The target is a GNAT family acetyltransferase from Jannaschia.

Target sequence: MTLTLTLRPADLSDRLAVDALLSRVYPKMLARDYPAATLRAAHPLIAKSNPDLLASGTYHLIEENGEVICVGGWSRGYPTAIQEDAVGHVRHVATDPRHLRRGHAAHLMKHVLAEARATRLDRLECLSTTTAQSFYAGLGFMPVQNIDADIGGGVSFPVVKMQLPL

Starting binder: MVEEFKEELEEIAKNPEAFEEFKEATAEFAEEAKREAKSEEERKEIKKEAAKVIRDIIERKFFFLFLAPAQN

Structure prediction before any mutation:
């Protein structure tokens, strides 16, 4: 049996696999940053893929023998239409828990960085968690703001905005 | 302005609290633009300020569209 790793753009046919991956990853990975009640309330918002993102050509997945094991990408949909800067936003980077510590997220993000540079973006931004900061710092991102986000009903979900000049 | 934020506006419209905040912020900038913006540069500056306010709303209320908690 030959092991095959591929990195490719996502499309709409990947929706179920991406949703399943996000649903598995987010409760485990985010438990280090947020209380269980917060994660329960956030889950329907964060563990659902965006069809426009899947169809964008800038969201990618890594497959191992046809199984999706890592996802992530970028978009320009943030409110920058009147900015003079070209800004990309990192979107939903997640690795299957059974495949952690194999460098998949870094591999995918290096592809994202190459695309962002080829597109001539001025920078990438991401909304990270406290525990994910070291991953993004290893790619050259720097923290620039703590954001007191919430999911409604007074339920706080603090995130760290980081950026990488390109 | 409306066309520039179409996707964000769709998400904002689903959240009554964010929709009211968005309406108030954009109305204030629209009034300022009518009173002060006489040149292209002045209108551009007002649009930059409006974009910052909208960005803040998105990041606080709709962060989940952009959350990136990666693990290697």

All structures here, and all verdicts on whether a substitution helps, hurts or preserves binding, are computed rather than measured.

## Variant 1: F66Y

Q: What does F66Y do in the binder's third helix?

A: Predicted binding is essentially unchanged. Tyrosine rests against target Y78, H89, R91 and L127 just as phenylalanine does, so the added hydroxyl seems merely tolerated. The starting design remains the running best.

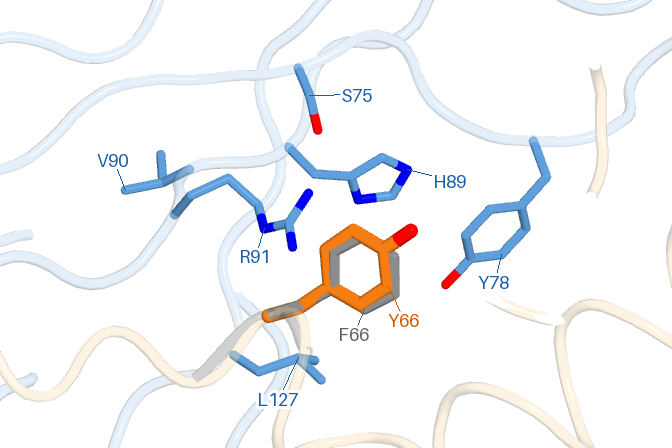
F66Y near target Y78, H89, R91 and L127, with the old side chain gray, the new one orange and target residues blue. Dashes in these pictures mark polar contacts in a single prediction; some don't hold up in repeat predictions, and the text doesn't count them.

## Variant 2: E59D, K61F, A68S

Q: How do E59D, K61F and A68S fare together?

A: They are computed to be strongly unfavorable, with no reliable pose. In the starting design, E59 and K61 form salt bridges with target K161 and D150, while A68 nestles against target V90 and Y136. Shortening the acid, removing the positive charge or adding a hydroxyl could each be responsible.

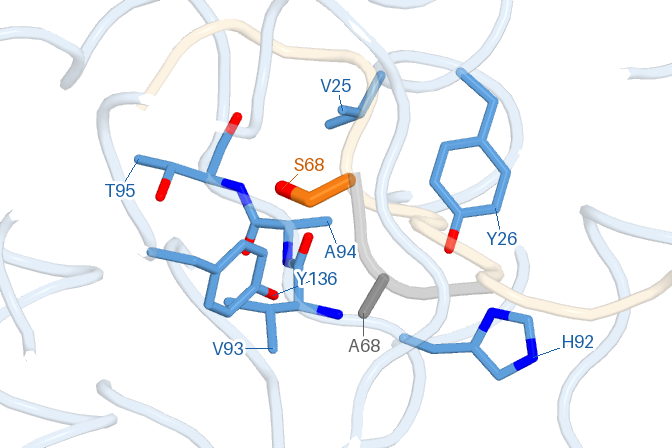
A68S laid onto the earlier pose, near target H92, V93 and Y136.

## Variant 3: I54M, K61H, P69Y

Q: What follows from I54M, K61H and P69Y?

A: The variant is predicted to bind much worse and cannot be placed confidently. I54 only grazes target P79, but histidine may weaken K61's pairing with target D150, and tyrosine may overfill proline's spot against target Y26 and L30.

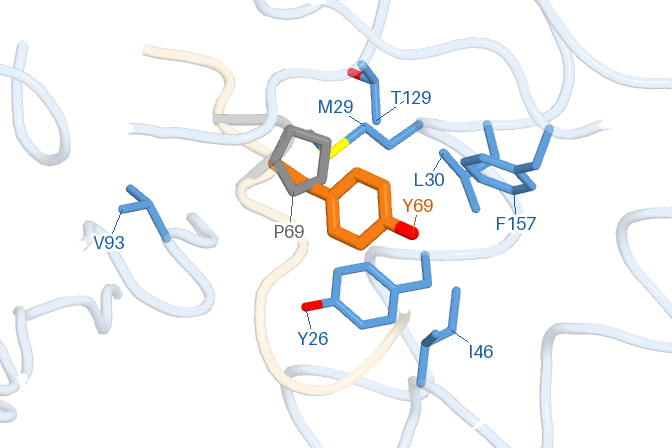
P69Y beside target Y26, M29 and L30.

## Variant 4: F5L, F63E, L67M

Q: What happens with F5L, F63E and L67M?

A: This combination underperforms badly in silico, leaving the pose uncertain. Originally, F5 touches target P79, F63 meets target A149, I151 and F157, and L67 meets target I46 and F157. Putting a charge into F63's nonpolar surroundings is a plausible culprit, though it is not tested alone.

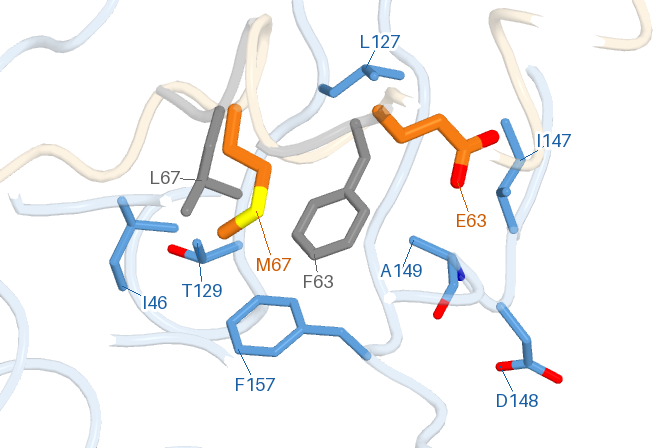
L67M and F63E near target I46, A149 and F157.

## Variant 5: L67F

Q: How does L67F affect the binder's C-terminal loop?

A: It is computed to be about neutral. The ring keeps leucine's contacts with target I46 and F157 and also reaches L30, T129 and V159. Losses elsewhere, including binder E59's hydrogen bond to target Y78, may offset that. The running best stands.

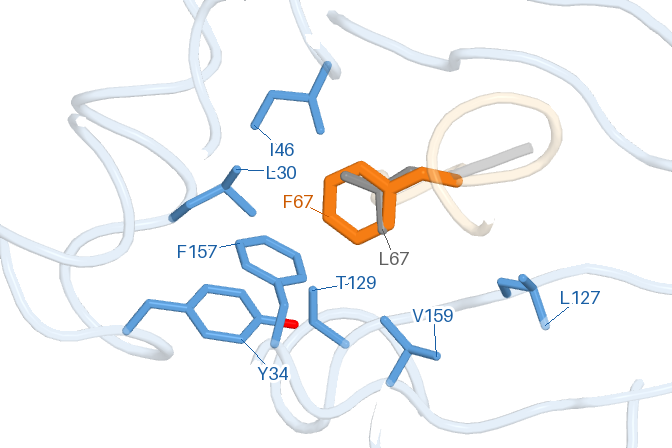
L67F among target L30, I46, T129, F157 and V159.

## Variant 6: L65G

Q: What does L65G do near the end of the third helix?

A: It is predicted to destabilize the complex severely, and no dependable pose emerges. L65 hydrogen-bonds to target R91 and H92 through its backbone. Glycine has those atoms too, so its flexibility may be the problem, loosening the shape that presents them.

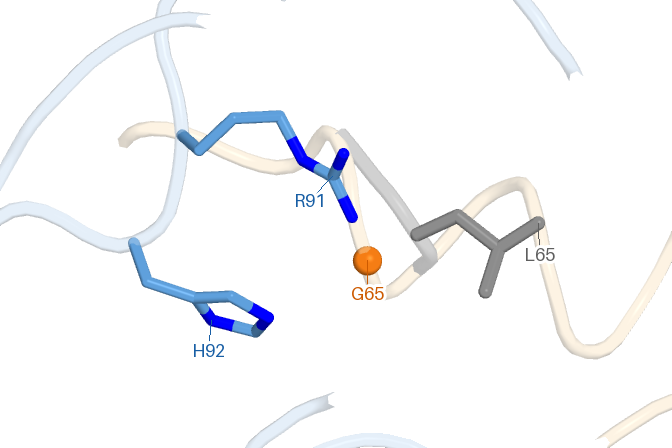
L65G next to target R91 and H92.

## Variant 7: K48V

Q: Does K48V, earlier in that helix, matter?

A: Predicted binding holds steady. Lysine and valine both just brush target I82, suggesting a peripheral position. The substitution is not kept.

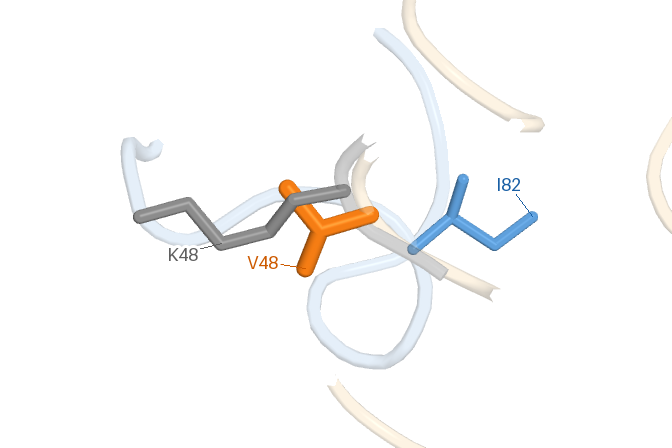
K48V beside target I82.

## Variant 8: K47E

Q: What about the charge reversal K47E?

A: It outperforms the starting design by a wide margin in silico and becomes the running best. Both side chains lean on target I82, so the local contact does not explain the gain. Elsewhere, F19, K23 and T26 in the binder's second helix now meet target P79 and T80, while binder F5 leaves P79. The reversal may favor a different seating of the helices.

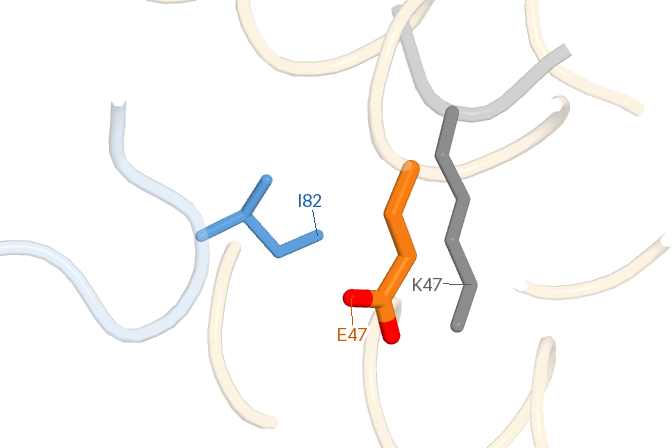
K47E beside target I82.

## Variant 9: I54L, R55P, E59V

Q: With E47 in place, how do I54L, R55P and E59V perform?

A: Predicted binding is far worse, without a trustworthy pose. In the running best, I54 touches target I82, while R55 and E59 form salt bridges with target E84 and K161. Both charges disappear, and proline probably disrupts the helix, but these effects cannot be separated.

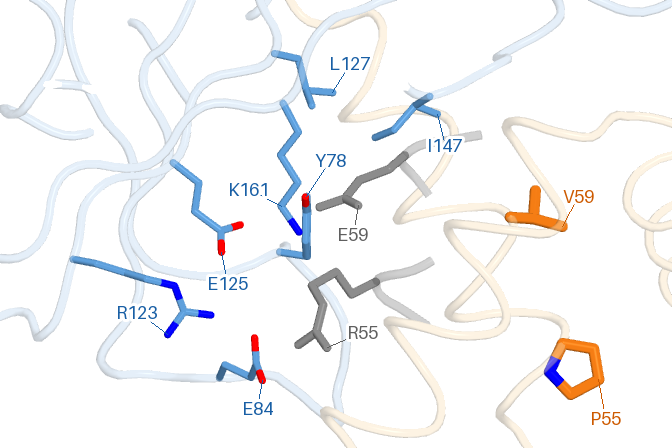
E59V and R55P laid onto the earlier pose, near target Y78, E84 and K161.

## Variant 10: A51M, E59D, F64L

Q: What comes of A51M, E59D and F64L?

A: The set is computed to be highly unfavorable. M51 makes fuller contact with target I82 through E84, and L64 adds target I46 to L45. D59 keeps the salt bridge to target K161 but loses the hydrogen bond to Y78 and contact with L127. Its shorter reach may contribute, though any of the substitutions could be at fault.

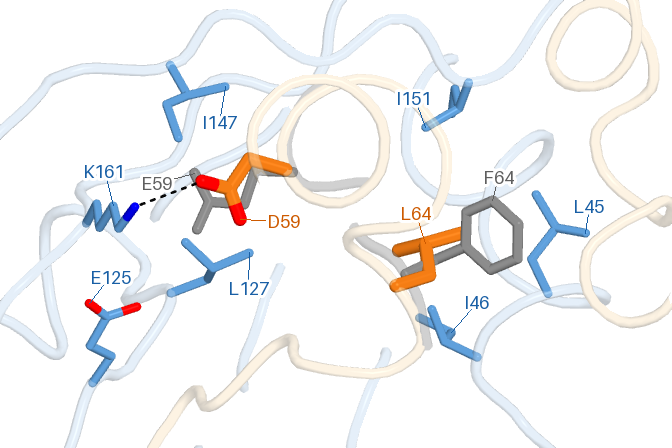
E59D and F64L near target L45, I46, I147 and K161.

## Variant 11: Q71H

Q: How does Q71H fare near the C-terminus?

A: It performs on a par with the running best in silico and is not kept. Histidine gives up contact with target L100 and a backbone hydrogen bond to T95, but touches target T131 and hydrogen-bonds to R32, apparently an even trade.

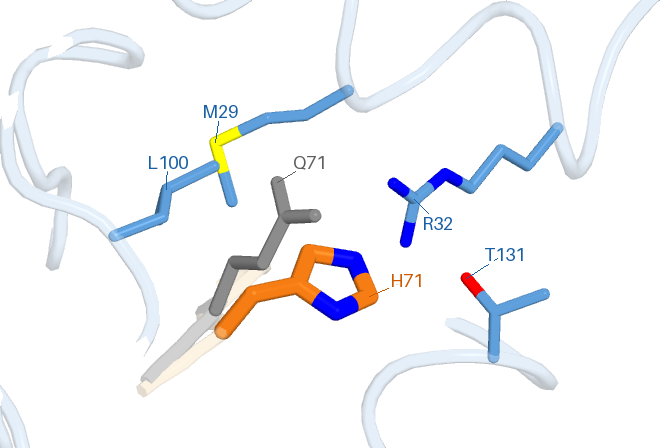
Q71H near target M29, R32, L100 and T131.

## Variant 12: F66W

Q: What is the effect of F66W?

A: The complex is predicted to be greatly destabilized. Tryptophan retains target Y78, P79 and R91 and adds H89, but binder F19, K23 and T26 lose their packing against target P79 and T80. The larger ring may displace the second helix.

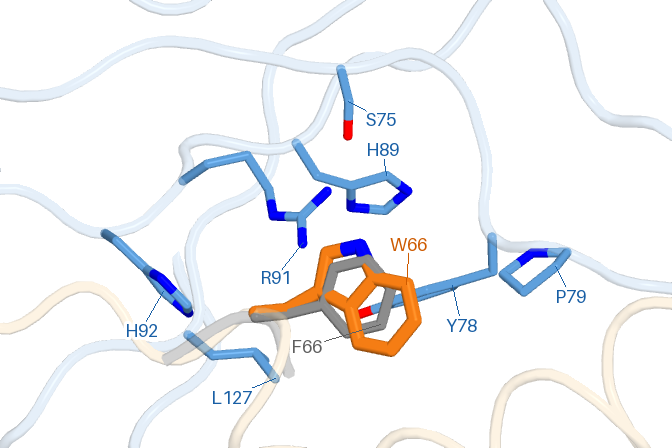
F66W among target Y78, P79, H89 and R91.

## Variant 13: F22S, E47Y, F66V

Q: Where do F22S, E47Y and F66V lead?

A: To much worse predicted binding. Serine loses F22's contact with target T80, tyrosine only skims target I82, and valine swaps target Y78, P79 and R91 for H89 and L127. Binder L67 also loses its backbone hydrogen bond to target H92. Lost aromatic packing and the missing E47 charge may both count.

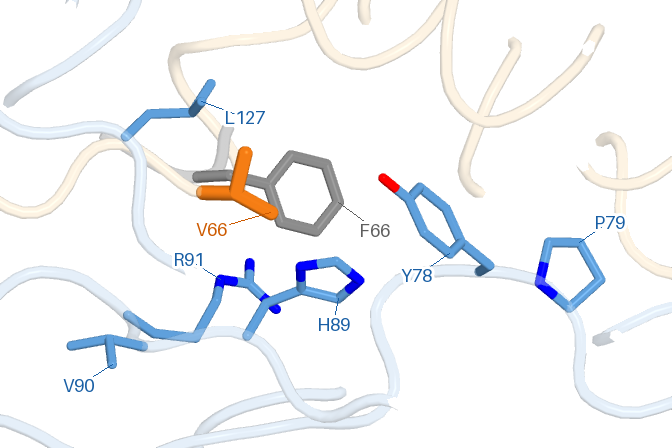
F66V near target Y78, H89, R91 and L127.

## Variant 14: E59L

Q: What does E59L do on its own?

A: It underperforms sharply in silico, with no convincing pose. Glutamate lies along target L127 and I147, hydrogen-bonds to Y78 and pairs with K161. Leucine can make neither polar interaction, which suggests that nonpolar bulk is not enough here.

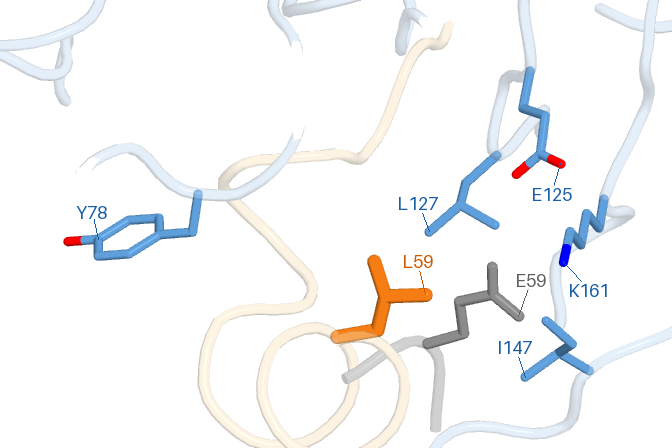
E59L near target Y78, L127, I147 and K161.

## Variant 15: K14R, T26V, A70P

Q: How do K14R, T26V and A70P work out?

A: Together they are computed to be very unfavorable. R14 gains a salt bridge to target D150, but V26 loses threonine's contact with target T80 and its hydrogen bond to the A81 backbone. P70 sits against target M29, T131 and A132 rather than V93, F135 and Y136, and binder L67 and A68 also lose contacts. Proline may be rerouting the loop.

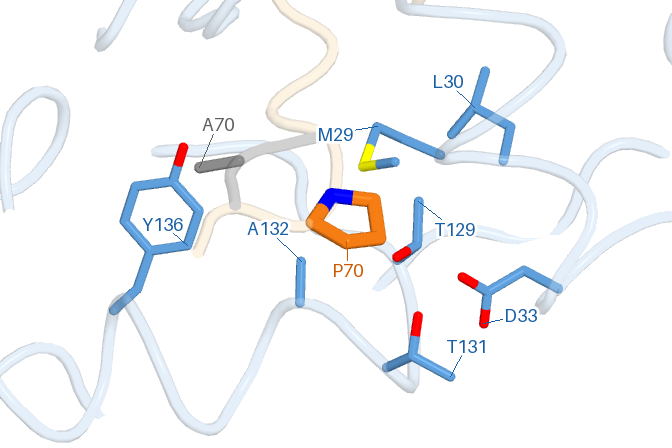
A70P near target M29, T131, A132 and Y136.

## Variant 16: F66Y, L67F, Q71N

Q: What happens when F66Y, L67F and Q71N are combined?

A: The variant is predicted to bind better and becomes the running best. Y66 keeps target Y78 and R91 and exchanges P79 for H89. F67 adds target I46, T129 and V159 to L30 and F157. N71 keeps its backbone hydrogen bond to target T95 and adds a side-chain bond to that residue's backbone. F66Y and L67F are each neutral in the starting design, and Q71N is never tried alone, so the credit belongs to the combination.

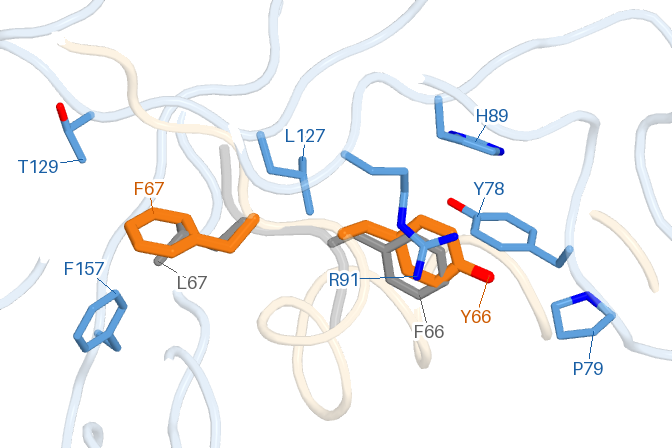
L67F and F66Y near target Y78, H89, R91, T129 and F157.

## What the target wants

The overall best design carries K47E, F66Y, L67F and Q71N. It has a confidently modelled interface and is predicted to bind far better than the start.

Final binder: MVEEFKEELEEIAKNPEAFEEFKEATAEFAEEAKREAKSEEERKEIEKEAAKVIRDIIERKFFFLYFAPANN

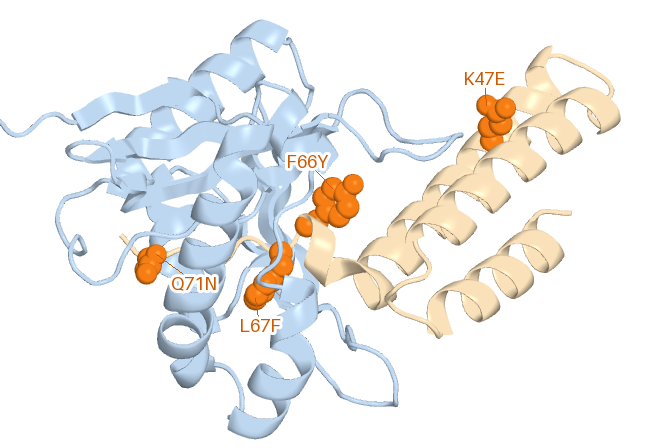
The final complex, with the target pale blue, the binder pale orange and side chains that differ from the start as orange spheres.

The predictions favor an interface carried by the end of the binder's third helix and its tail. F63 and F67 supply nonpolar bulk around target F157 and V159, though leucine also serves at 67. Position 66 suits phenylalanine or tyrosine against target Y78 and R91. The compact A68, P69 and A70 accompany a run of backbone hydrogen bonds to target R91, H92, L127 and Y136, while polar N71 and N72 engage target T95 and the stretch from R101 to A106.

Outside the tail, the predictions favor glutamate at 59, facing target K161, and at 47, where the second and third helices surround target P79 through I82. Binder R55 and K61 complement target E84 and D150.

The clearest things to avoid are leucine at 59, glycine at 65 and tryptophan at 66. A charge at 63, proline at 55 or 70, and a bulky ring at 69 are also suspect, but appear only alongside other substitutions.